Client: Which surface of the target does this minibinder cover?

Consultant: It covers a mostly helical face of the bacterial motility quorum-sensing regulator MqsR, along with neighbouring loops and strands. The surface mixes hydrophobic, polar and charged side chains.

Client: Here is the target sequence: MDEIKTVVARLGKMAFTQTALFNSLAMGLSADEAVGVILTLSRGMFYKSMTTHADHTLWQDVYHAPCRNGLTAYVKMTLRNGAVIIQFKEK

And here is the starting binder, 89 residues long: DEDDLDEEEEEELQERLAQKIIAKGRRMAAAVTSASEAREFVSKAESSIETLEELAAQIESPKSKQIFKNLIVFLRQEIKNIRKKYLGQ

The two are predicted to dock like this:
Amino acid sequence: MDEIKTVVARLGKMAFTQTALFNSLAMGLSADEAVGVILTLSRGMFYKSMTTHADHTLWQDVYHAPCRNGLTAYVKMTLRNGAVIIQFKEK
Amino acid sequence: DEDDLDEEEEEELQERLAQKIIAKGRRMAAAVTSASEAREFVSKAESSIETLEELAAQIESPKSKQIFKNLIVFLRQEIKNIRKKYLGQ
């Protein structure tokens, strides 16, 4: 988790895929608010780890994170190839 | 996963998400009841326009670019309406 936060602190919204960033806007969050959700993740928000369907060696971690607007975000991230936020959508 | 969408699937997702943004933007604008809330709405909407402009610059598909341009026009109109109604222009 610290690696993800380090990447997001450095890159901000550029650490999100286009789809994840677009989805966060669809939840009613600004890009900065979505970045803030990642930077404030705690271990207690962890939900599960999973592999991709196409490649069982690629791990993805999932968190359920409360947002300032009262919604809960389903956040999926990968640590391979420089840690990226690949899903960010309403739970 | 969304990483592996082909061009047609990506365009369909973008259209679906754009409709969600429009619907959410209308609901948020309708919820504004004060100058303070109006300033907050405008600030968030302007930030969203900036993000949409950055995303549109990365897109080569003319159809996808138009989706993002339409969103920007929508948000600018909402900002104009809120400023007029609550901020005295």

Consultant: All structures and binding effects here come from computation, not measurement. Each mutant is built on the incumbent, the best design so far, and compared with it.

Client: Is binding to the target enhanced by the Thr51Met mutant?

Consultant: No, it is predicted to be diminished. Thr51, in the binder's second helix, rests against target Leu21 and Leu25. Methionine may be too long for that space, but the mutant has no reliably modelled placement to show it. The starting design remains the incumbent.

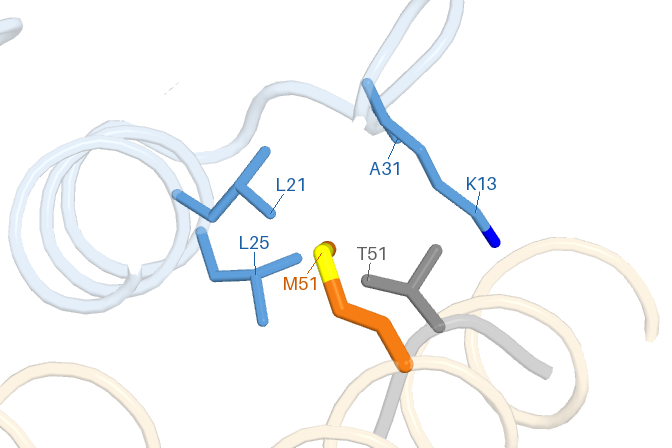
Thr51Met is shown with the old side chain in gray, the new one in orange, and target Lys13, Leu21, Leu25 and Ala31 in blue. In every panel, a dashed line is a polar contact in that particular model; the text follows the consensus of the predictions, so the two can differ.

Client: Is the mutant with Gln14His and Lys44Arg a stronger binder?

Consultant: Yes, it is predicted to be much stronger, and it becomes the incumbent. In the first helix, His14 lies against target Phe22 as glutamine does. In the second, Arg44 keeps lysine's hydrogen bond to the target's Gly28 backbone and its salt bridge with Glu33. Arginine's broad charged group may serve both partners better, but this pair alone cannot assign the credit.

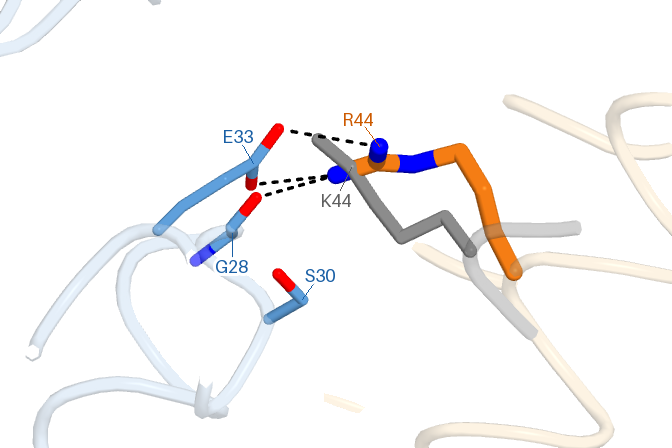
Lys44Arg is shown with target Gly28, Ser30 and Glu33.

Client: Do Glu2Ile and Asp4Glu make this binder stickier to the target?

Consultant: No, it is modelled as about equally sticky, so neither is kept. Both lie in the binder's opening loop. Position 2 only grazes target Gln87 with either side chain, and position 4 loses a faint contact with target His53, so little seems to be at stake.

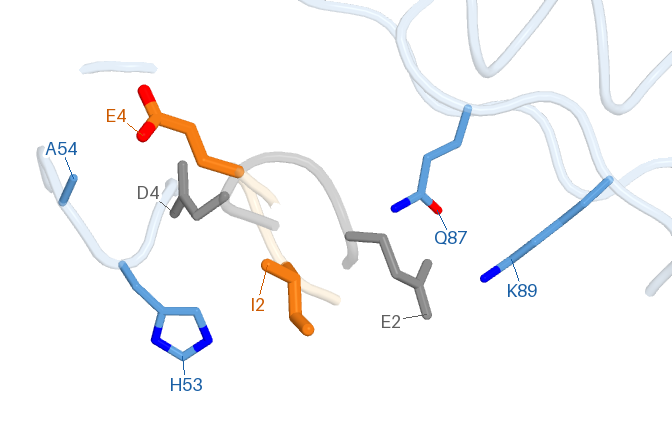
Glu2Ile and Asp4Glu are shown with target His53, Ala54, Gln87 and Lys89.

Client: How would Leu17Met with Lys24Val change the interaction?

Consultant: They would be expected to weaken it greatly. In the first helix, Leu17 fits against target Phe22, Asn23 and Ala26, whereas methionine misses Ala26. Lys24 rests on target Gly28, while valine only brushes that area. Binder Arg44 also loses its hydrogen bond to Gly28, and binder Gln58 its packing against target Gln18. Either substitution could be responsible.

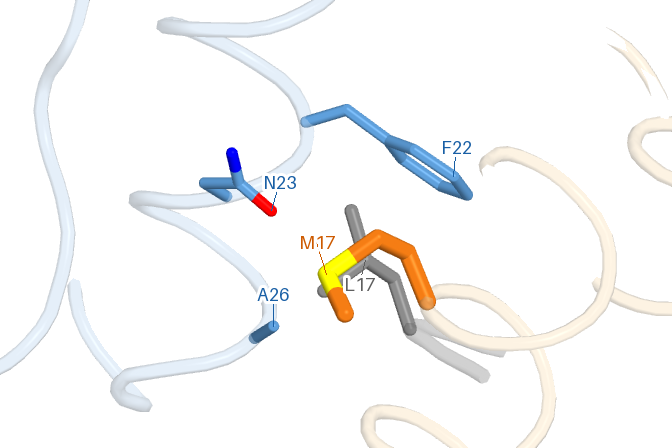
Leu17Met is shown with target Phe22, Asn23 and Ala26.

Client: If the binder carried Asp1Val, would its binding get stronger?

Consultant: No, the prediction is that it would weaken. The backbone of Asp1 hydrogen-bonds to target Gln87, while valine merely skims target Ile86. Since that bond uses the backbone, the new side chain presumably shifts how the chain's tip lies.

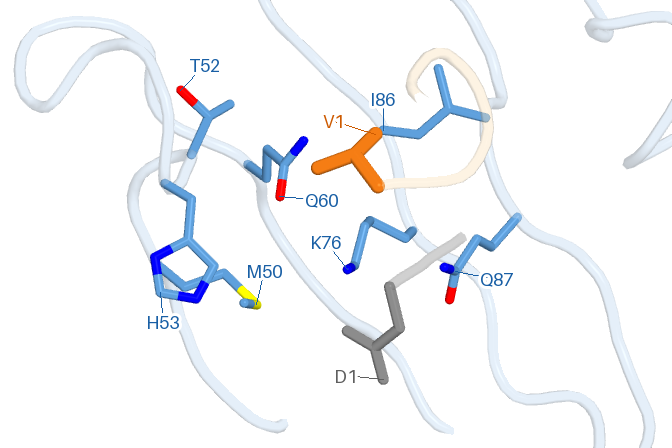
Asp1Val is shown with target residues including Lys76, Ile86 and Gln87.

Client: Can you tell me whether Ile21Val with Glu54Asp improves or worsens binding?

Consultant: The pair worsens predicted binding. Ile21, in the first helix, meets target Phe22, Leu25 and Ala26, and the shorter valine no longer reaches Phe22. In the second helix, Asp54 preserves the salt bridge to target Lys13. Binder Leu55 loses target Leu21, though contacts with target Thr19 and Met27 appear elsewhere. Thinner hydrophobic packing is a plausible cause, but neither substitution is isolated.

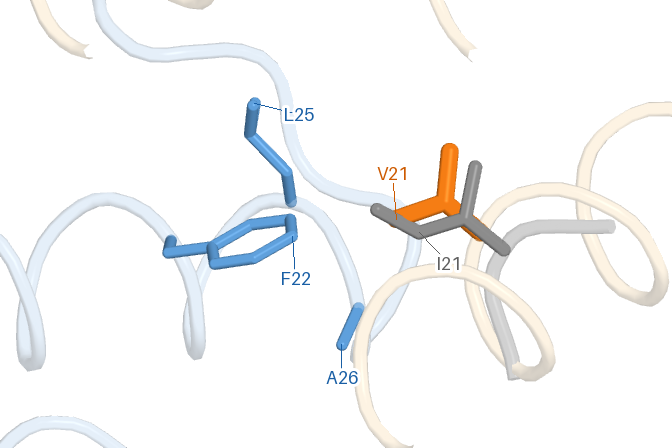
Ile21Val is shown with target Phe22, Leu25 and Ala26.

Client: Is binding enhanced by the mutant with Asp4Lys and Thr51Arg?

Consultant: No, computed binding is sharply diminished, and no dependable bound arrangement emerges. Asp4 hardly reaches target His53, whereas Thr51 sits against target Leu21 and Leu25. A long, charged arginine probably suits those leucines poorly, and crowding would fit the methionine result too. The charge reversal at position 4 may also contribute.

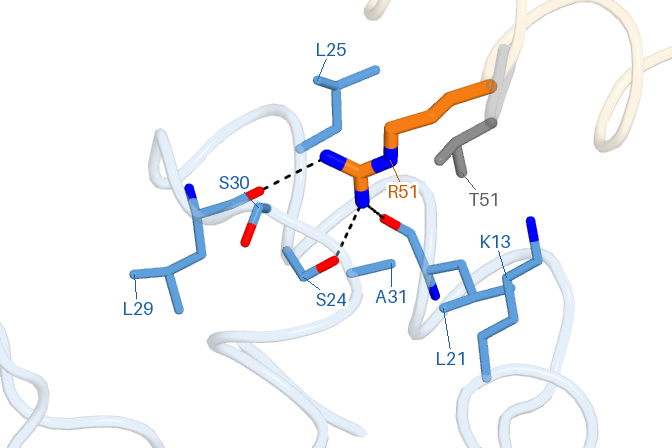
Thr51Arg is shown with target residues including Lys13, Leu21 and Leu25.

Client: Is the Phe68Leu mutant a stronger binder?

Consultant: Yes, far stronger in the prediction, and it is the new incumbent. Position 68, in the third helix, touches target Phe22 with either side chain. The smaller leucine may let the binder settle better around that ring. Binder Glu10 and His14 gain hydrogen bonds to target Thr19, and binder Asp3 gains a salt bridge with target Lys76, although binder Gln58 loses its hydrogen bond to target Gln18.

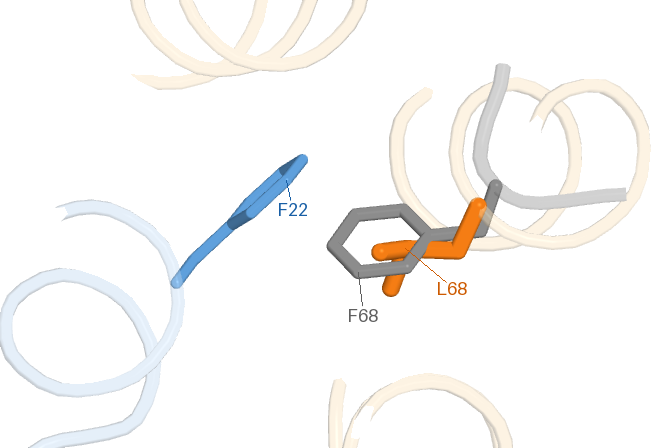
Phe68Leu is shown with target Phe22.

Client: Does Gln58Asn make the binder stickier?

Consultant: No, it is predicted to be about equally sticky, and the incumbent stands. At the end of the second helix, Gln58 leans on target Gln18, while asparagine engages it through a backbone hydrogen bond. That looks like an even exchange.

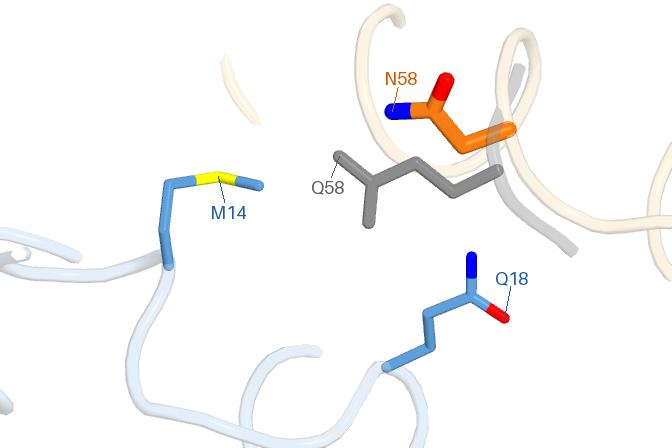
Gln58Asn is shown with target Met14 and Gln18.

Client: How would Arg44Lys change the interaction?

Consultant: It would weaken the modelled interaction severely. Lysine still bonds to the target's Gly28 backbone and pairs with Glu33, so the contacts alone do not explain the drop. Arginine's extra hydrogen-bond donors may offer better geometry. This reversal shows that Arg44 matters in its own right, without telling us what His14 adds.

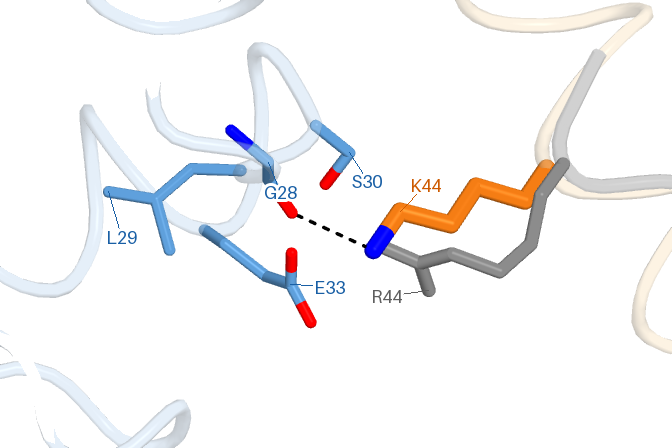
Arg44Lys is shown with target Gly28, Leu29, Ser30 and Glu33.

Client: If the binder carried Asp1Thr, would its binding get stronger?

Consultant: No, predicted binding would stay about the same, so Asp1 remains. In this incumbent it only brushes target Lys76 and Gln87, and threonine still brushes Gln87. Unlike the earlier valine, threonine is polar and has no hydrogen bond to the target to disrupt, which may explain the difference.

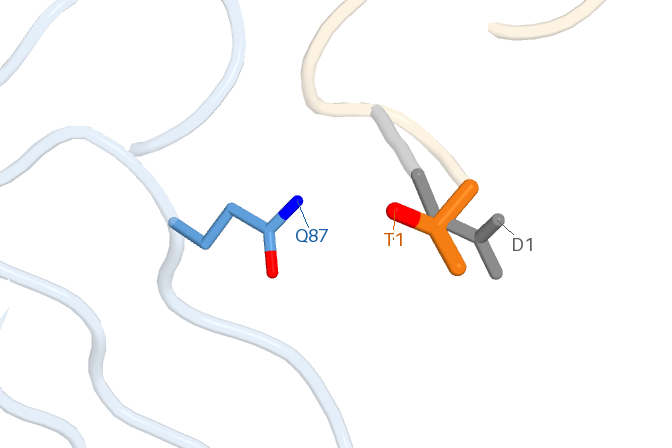
Asp1Thr is shown with target Gln87.

Client: Can you tell me whether Asp1Asn with Leu52Pro improves or worsens binding?

Consultant: The pair greatly worsens computed binding. Position 1 stays marginal, but Leu52 contacts target Phe22 and Leu25, and proline keeps only Leu25. Binder Lys20, Lys24 and Thr51 also lose packing, despite new contacts elsewhere with target Lys13. Proline lacks the backbone hydrogen that a helix needs, so distortion of the second helix is the likelier cause, though unproven.

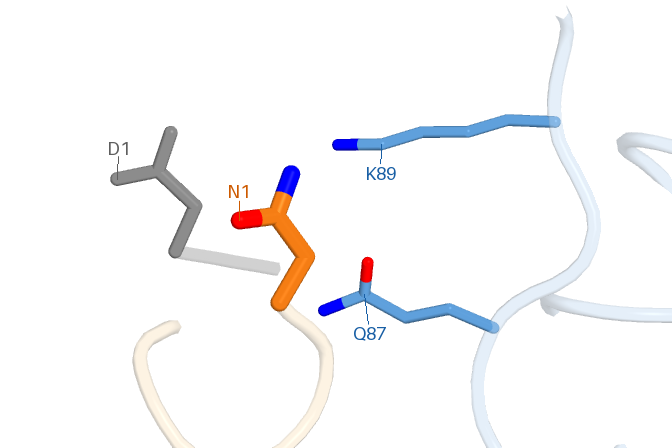
Asp1Asn is shown with target Gln87 and Lys89.

Client: Is binding enhanced by Asp4Asn with His14Leu?

Consultant: No, it is predicted to be heavily diminished, and the mutant cannot be placed on the target with confidence. Asp4 has no stable partner, while His14 hydrogen-bonds to target Thr19 and lies against Phe22. Leucine's side chain cannot make that bond, which may be the reason, although the two substitutions are not separated.

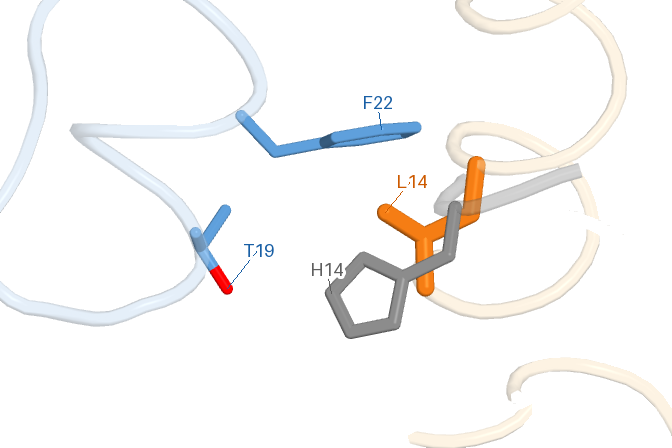
His14Leu is shown with target Thr19 and Phe22.

Client: Is the Leu17Lys mutant a stronger binder?

Consultant: No, it is expected to be a far weaker one. Leu17 nestles against target Phe22, Asn23 and Ala26, and lysine would probably bury a charge on that largely nonpolar patch. The mutant's bound position is too uncertain to describe new contacts.

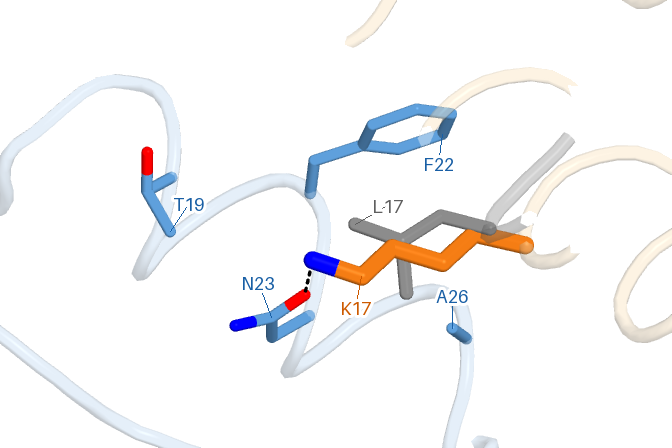
Leu17Lys is shown with target Thr19, Phe22, Asn23 and Ala26.

Client: Does Leu13Arg make the binder stickier?

Consultant: No, it is modelled as less sticky. Leu13, in the first helix, grazes target Thr19, and arginine adds only a glancing contact with target Asn23. Meanwhile, binder Asp3 loses its salt bridge to target Lys76, perhaps because the new positive charge disturbs the acidic opening loop.

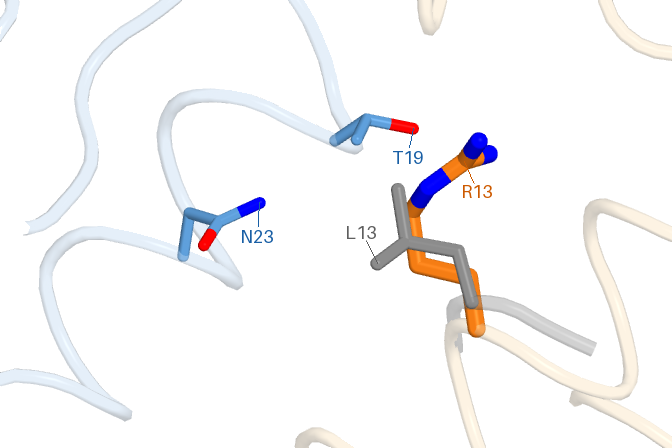
Leu13Arg is shown with target Thr19 and Asn23.

Client: How would Leu13Phe change the interaction?

Consultant: It would weaken it greatly, according to the prediction. Phenylalanine makes fuller contact with target Thr19 than leucine does, so the contacts do not explain the loss. Both replacements for Leu13 are larger, which suggests that bulk is unwelcome here.

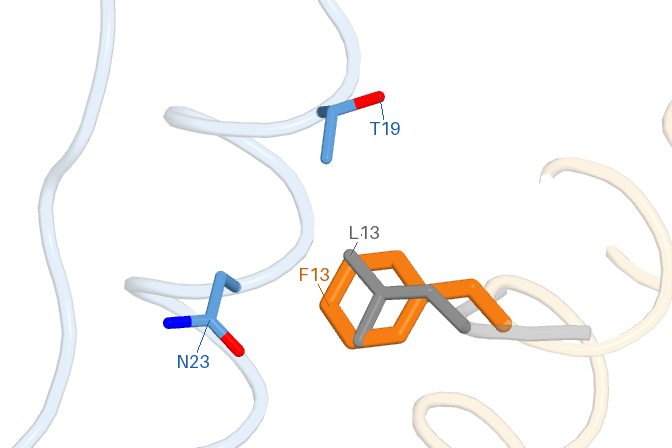
Leu13Phe is shown with target Thr19 and Asn23.

Client: If the binder carried Lys24Leu and Gln58Asn, would its binding get stronger?

Consultant: Yes, it is predicted to get stronger, and this mutant becomes the incumbent. Leu24 trades lysine's packing against target Gly28 for light touches on Leu25, Ala26 and Gly28. Asn58 again has a backbone hydrogen bond with target Gln18. Since Gln58Asn alone is neutral, the gain points to Lys24Leu, alone or in combination. Leucine may suit this nonpolar edge and support the helix better than the earlier valine, but the sparse contacts leave that open.

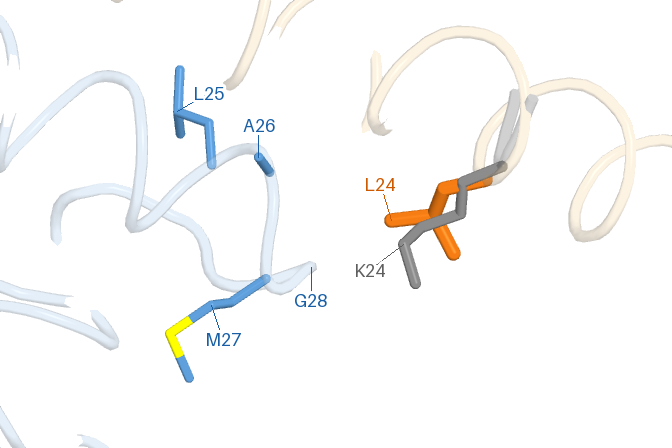
Lys24Leu is shown with target Leu25, Ala26, Met27 and Gly28.

Client: Which design is best overall?

Consultant: The one carrying Gln14His, Lys24Leu, Lys44Arg, Gln58Asn and Phe68Leu. Its predicted binding is far better than the starting design's, and its interface is modelled with confidence.

Its sequence is: DEDDLDEEEEEELHERLAQKIIALGRRMAAAVTSASEAREFVSRAESSIETLEELAANIESPKSKQILKNLIVFLRQEIKNIRKKYLGQ

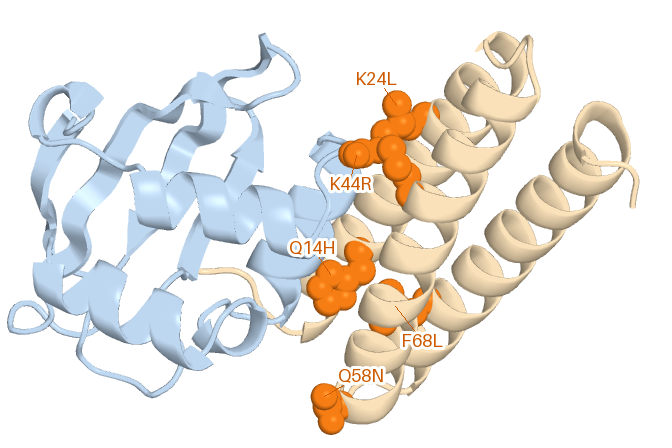
The whole complex is shown with the target in pale blue, the binder in pale orange, and side chains that differ from the start as orange spheres.

Client: So what does this target want from a binder?

Consultant: The predictions favor well-fitted aliphatic side chains around target Phe22 and Leu25, supplied by binder Leu17, Ile21, Leu52, Leu55, Leu68 and Leu71. Size seems to matter: leucine beats phenylalanine at 68 and 13, and compact threonine is preferred at 51. Leucine also appears useful at 24, at least alongside Asn58.

Around that patch, they favor arginine over lysine at binder position 44, facing target Gly28 and Glu33. The best design also pairs its His14 with target Thr19 and its Glu54 with target Lys13. Position 58 accepts glutamine or asparagine, and the acidic opening loop tolerates some changes, though valine at position 1 fares worse.

They argue against extra bulk at binder positions 13 and 51, and against lysine at 17. Less certainly, because the evidence comes from paired substitutions, they also disfavor shortening Ile21, replacing His14 with leucine and putting proline at 52.